The starting design is a nanobody directed at a NirD/YgiW/YdeI family stress tolerance protein from Prosthecochloris.

Starting nanobody: DVQLQASGGGSVQAGGSLRLSCVASQNISSMILLGWYRQVPGSQRERVALIIYGVIIYAGSVEGRFTISRDNAKNSIYLQMNNLKPEDSAVYYCRAYTSGSYWGQGTQVTVSS

Target: MKKKIISSGIGIILLTWVVDVNAEYTGPVYTSSDISTVEVVKTMKDDVPVVLRGRVIGQLRDEHYLFHDSSGEIDIEIDRHVWLNVDDVDQDTFVTIYGEVEREKGSVSVEVYRIEVNASGKAGGSQ

Every structure and effect described here is a computed prediction, not a measurement. Numbering runs sequentially along each chain, not by an antibody scheme.

The nanobody sits mainly on the target's strands. In its CDR2 loop, Y53 lies against target D34, P49, V50, V51 and Y98, with I52 and V55 packing nearby. Binder L50, I57 and framework R47 meet target Y113. CDR1 and CDR3 both touch target P49, while binder R95 forms a salt bridge with target E100 and a hydrogen bond to the target's D47 backbone.

## Position 57

What does I to V at position 57 do?

The variant outperforms the starting design by a wide margin in silico and becomes the baseline. Valine, one carbon smaller, still packs against target Y113 and adds R114, perhaps by letting CDR2 settle closer.

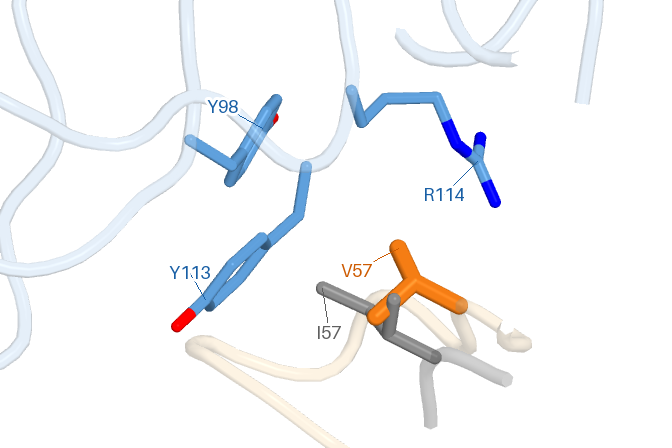
I to V at position 57, old side chain gray and new orange, with target Y98, Y113 and R114 in blue. Dashes in these pictures mark polar contacts in a single prediction; the discussion ignores those that don't recur across predictions.

## Position 50

How does L to T at position 50 fare?

It underperforms badly in silico. Leucine rests against target Y113, whereas the variant cannot be placed reliably. Threonine may be too small and polar to cover that ring.

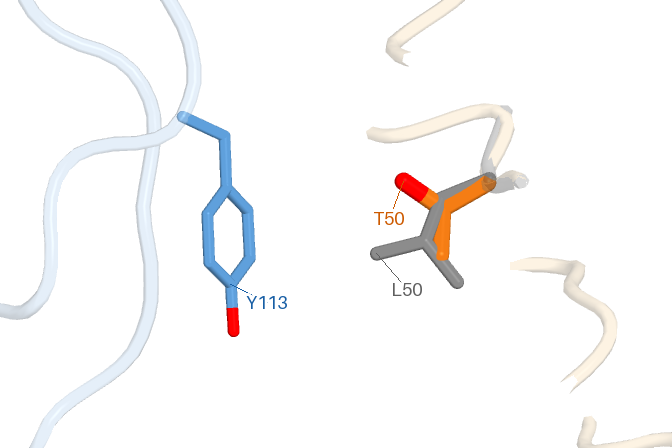
L to T at position 50, overlaid beside target Y113.

## Positions 56 and 97

What follows from I to T at position 56 with Y to N at position 97?

The pair falls far below the baseline. Position 56 grazes target R114 either way. N97 keeps target P49 and hydrogen-bonds to the D47 backbone but loses V48, while binder L33 gains target E100. Lost aromatic packing may outweigh these additions, though neither change is isolated.

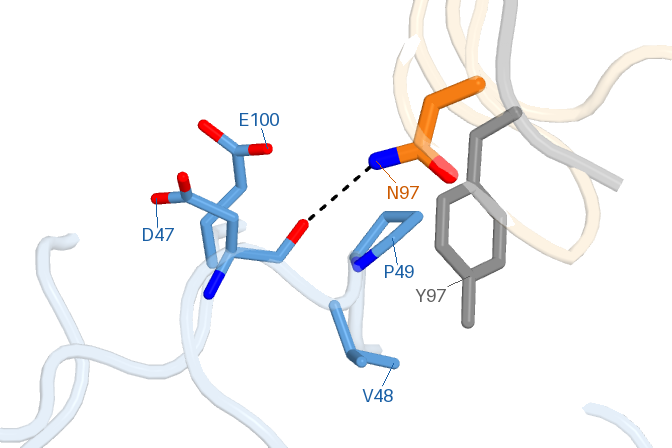
Y to N at position 97, with target D47, V48, P49 and E100.

## Positions 58 and 95

What about Y to D at position 58 and R to V at position 95?

This variant greatly underperforms, with no dependable placement. In the baseline, Y58 makes a backbone hydrogen bond with target H81, and R95 engages target D47 and E100. Valine's side chain cannot replace those polar links, though either change could be responsible.

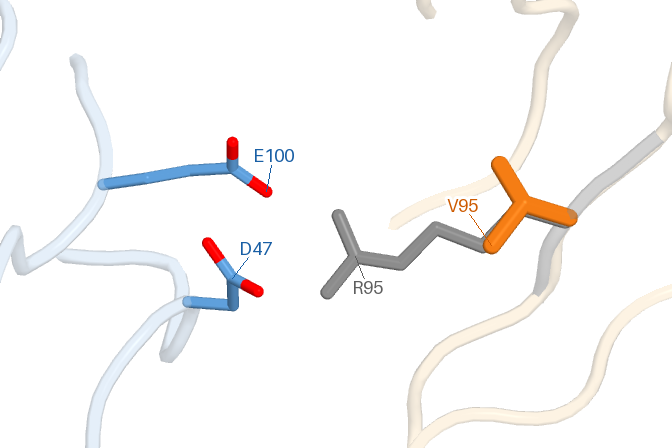
R to V at position 95, overlaid beside target D47 and E100.

## Positions 29 and 56

How do S to Q at position 29 and I to Q at position 56 perform?

Together they underperform in silico. Q29 brushes target Y25, T26 and G27, where serine had no steady partner, and position 56 goes from grazing target R114 to a backbone hydrogen bond. These contacts do not explain the decline.

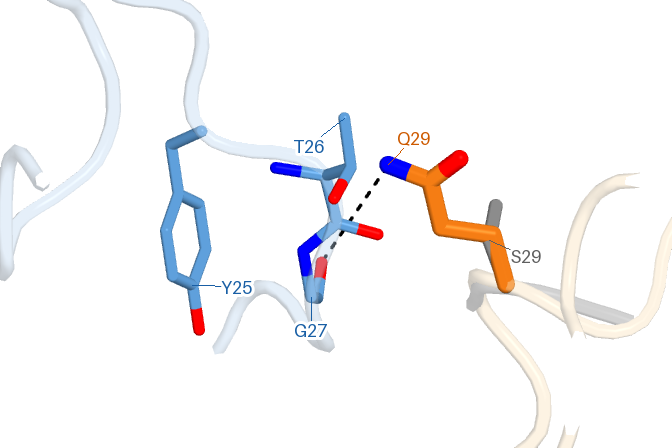
S to Q at position 29, with target Y25, T26 and G27.

## Positions 53 and 99

What comes of Y to F at position 53 with S to G at position 99?

The variant outperforms the baseline, and both changes carry forward. Phenylalanine keeps tyrosine's packing but drops its hydrogen bond to the target's P49 backbone, suggesting this largely nonpolar patch needs no hydroxyl. Binder position 99 has no steady contact either way but might contribute indirectly.

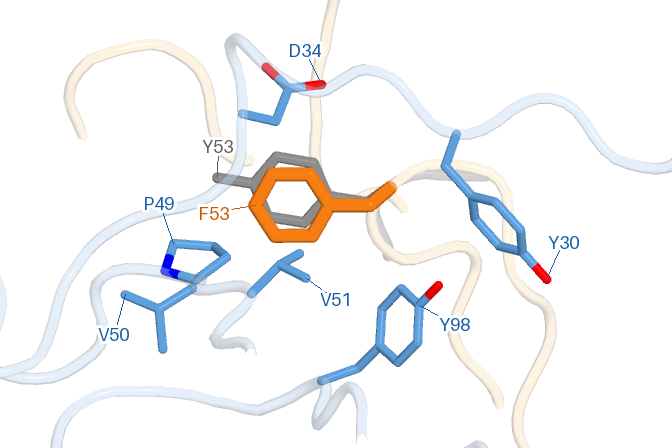
Y to F at position 53, with target Y30, D34, P49, V50, V51 and Y98.

## Positions 50 and 53

Where do L to Y at position 50 and F to I at position 53 lead?

They underperform severely, leaving the placement uncertain. Tyrosine may crowd target Y113, which leucine packed against, or isoleucine may fail to span the patch around target P49 as the ring did.

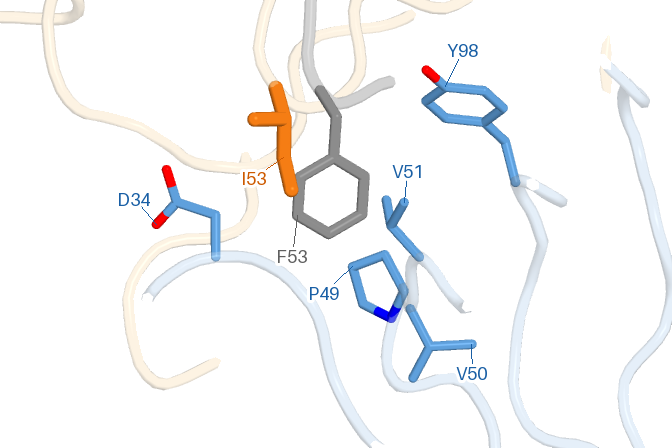
F to I at position 53, with target D34, P49, V50, V51 and Y98.

## Position 56

Does I to R at position 56 matter?

The result is about level, so the baseline stays. A backbone hydrogen bond to target R114 gives way to a glancing touch, suggesting that neither side chain contributes much.

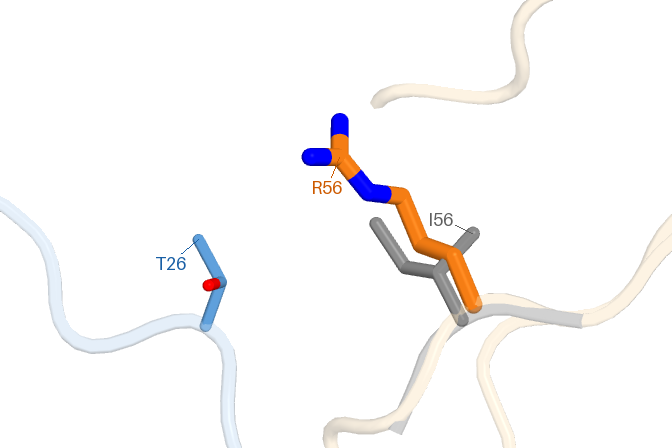
I to R at position 56, with target T26.

## Position 52

What is the effect of I to L at position 52?

Leucine underperforms in silico. It keeps target P49 but trades target G99 and Y113 for Y98. The two side chains are equal in size, so branching probably governs the fit.

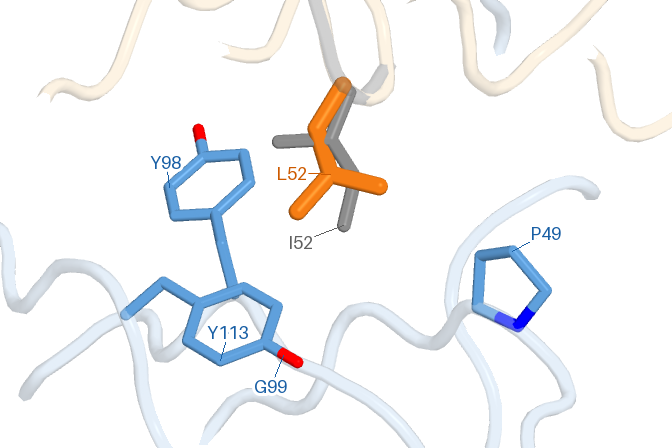
I to L at position 52, with target P49, Y98, G99 and Y113.

## Positions 53 and 100

How does F to Y at position 53 fare alongside G to S at position 100?

The variant underperforms the baseline. Tyrosine regains its bond to the target's P49 backbone and adds target Y30, while binder position 100 still lacks a steady partner. Contacts alone do not account for the loss.

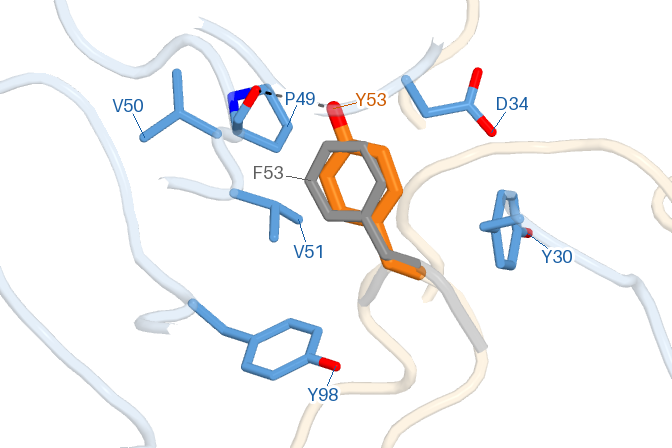
F to Y at position 53, with target Y30, P49, Y98 and neighbours.

## Positions 32 and 50

What happens with I to S at position 32 and L to I at position 50?

This pair outperforms in silico and becomes the baseline. S32 only skims target P49, where isoleucine packed. I50 retains target Y113, and binder V57 loses target R114. Isoleucine may suit Y113 better, but the contacts show no clear cause and neither change can be credited alone.

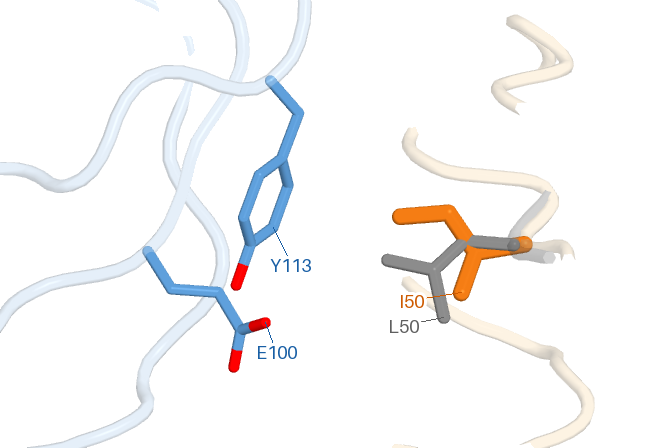
L to I at position 50, with target E100 and Y113.

## Positions 50 and 95

What do I to L at position 50 and R to H at position 95 produce?

The variant underperforms by a large margin. L50 keeps target Y113 and binder V57 regains target R114, but H95 loses the links to target D47 and E100. Since leucine served in earlier baselines, losing arginine is the likelier cause.

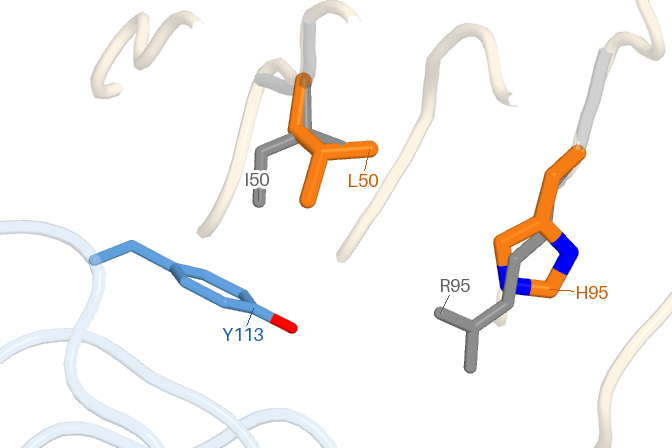
I to L at position 50 and R to H at position 95, overlaid with target Y113.

## Positions 32 and 95

How about S to T at position 32 with R to N at position 95?

In silico, it falls far short of the baseline. Position 32 still skims target P49, N95 holds neither target D47 nor E100, and binder I52 loses target Y113. Asparagine probably lacks the necessary reach and charge.

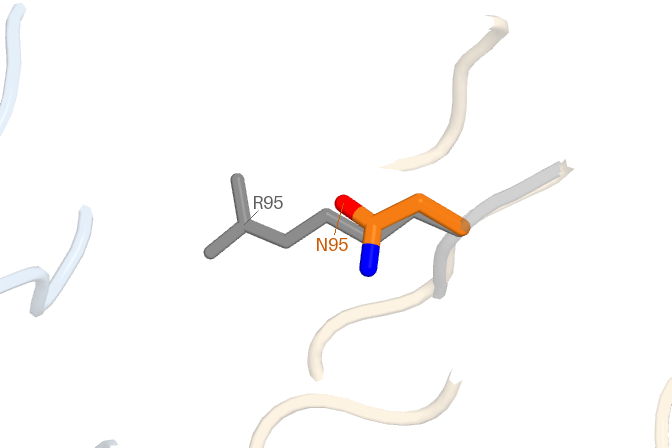
R to N at position 95, shown as an overlay.

## Position 58

What does Y to E at position 58 bring?

Performance is essentially unchanged, and the baseline stands. A faint touch on target H81 disappears, as does binder I52's contact with target Y113. The tyrosine ring appears dispensable.

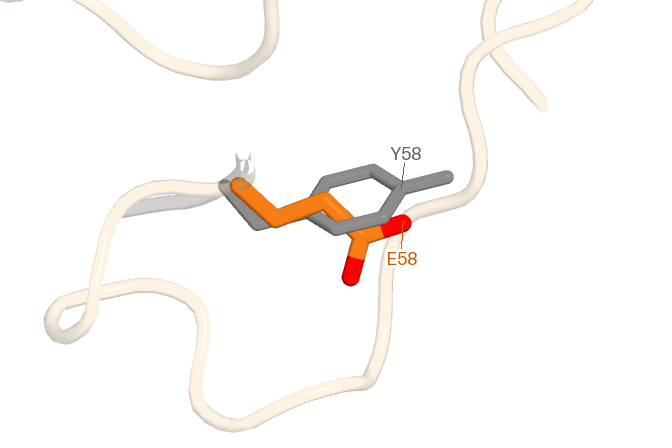
Y to E at position 58, in close-up.

## Positions 33 and 55

How do L to H at position 33 and V to E at position 55 turn out?

They underperform heavily, and no trustworthy placement emerges. In the baseline, L33 packs against target P49 and E100, and V55 against target Y98 and R114. Either polar replacement could spoil that packing, even with a positive target residue near the glutamate.

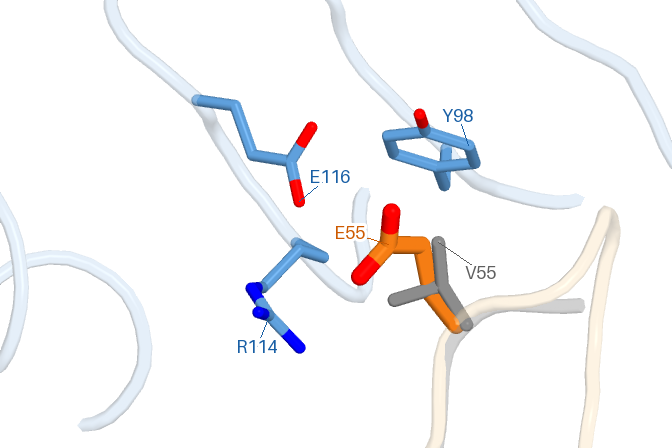
V to E at position 55, overlaid beside target Y98, R114 and E116.

## Positions 53 and 57

What results from F to Y at position 53 with V to N at position 57?

The combination underperforms in silico. Both positions keep their packing, Y53 adds target Y30, and hydrogen bonds form to the target backbone at P49 and Y113. Those bonds may not repay the cost of taking polar groups out of water.

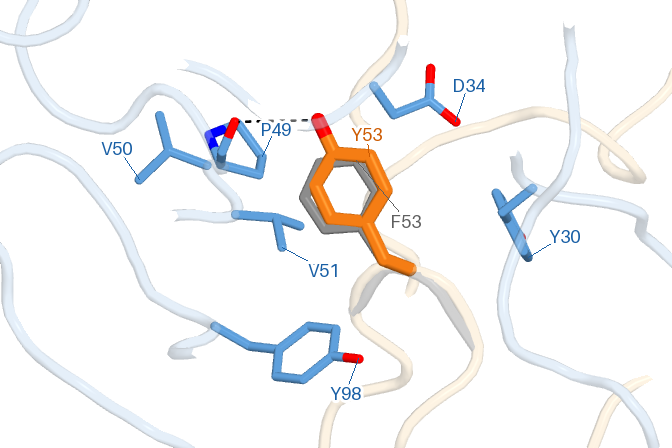
F to Y at position 53, overlaid with target Y30, P49, Y98 and neighbours.

## The resulting design

The best design far outperforms the start in silico, with a confidently predicted interface. It carries I to S at position 32, L to I at position 50, Y to F at position 53, I to V at position 57 and S to G at position 99.

Final nanobody: DVQLQASGGGSVQAGGSLRLSCVASQNISSMSLLGWYRQVPGSQRERVAIIIFGVIVYAGSVEGRFTISRDNAKNSIYLQMNNLKPEDSAVYYCRAYTGGSYWGQGTQVTVSS

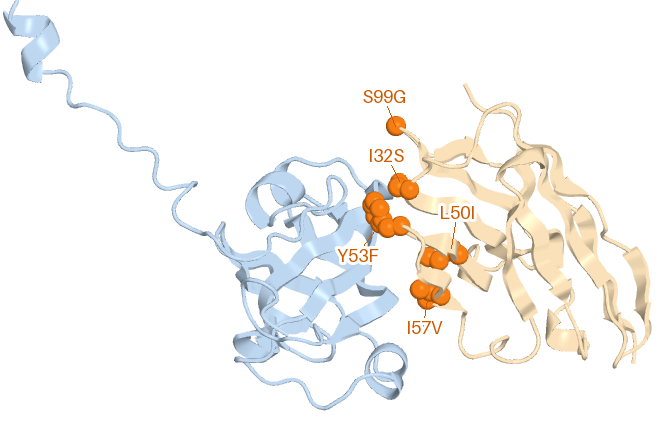
The whole final complex, target pale blue and binder pale orange, with changed side chains as orange spheres.

## What this target asks of a binder

The predictions favor a closely fitted, nonpolar CDR2: I50 and V57 against target Y113, I52 beside target P49, V55 against target Y98 and R114, and F53 across the patch around target P49. Valine at 57 is the only gain shown in isolation, while the preferences for I50 and F53 rest on paired changes. Binder L33 and Y97 complete the packing on target P49, and the long, positive R95 reaches target D47 and E100.

They disfavor threonine at binder position 50 and leucine at 52. Paired changes also argue against replacing R95, removing the rings at 53 or 97, or making 33, 55 or 57 polar. Extra hydrogen bonds alone are a poor guide to predicted binding on this surface.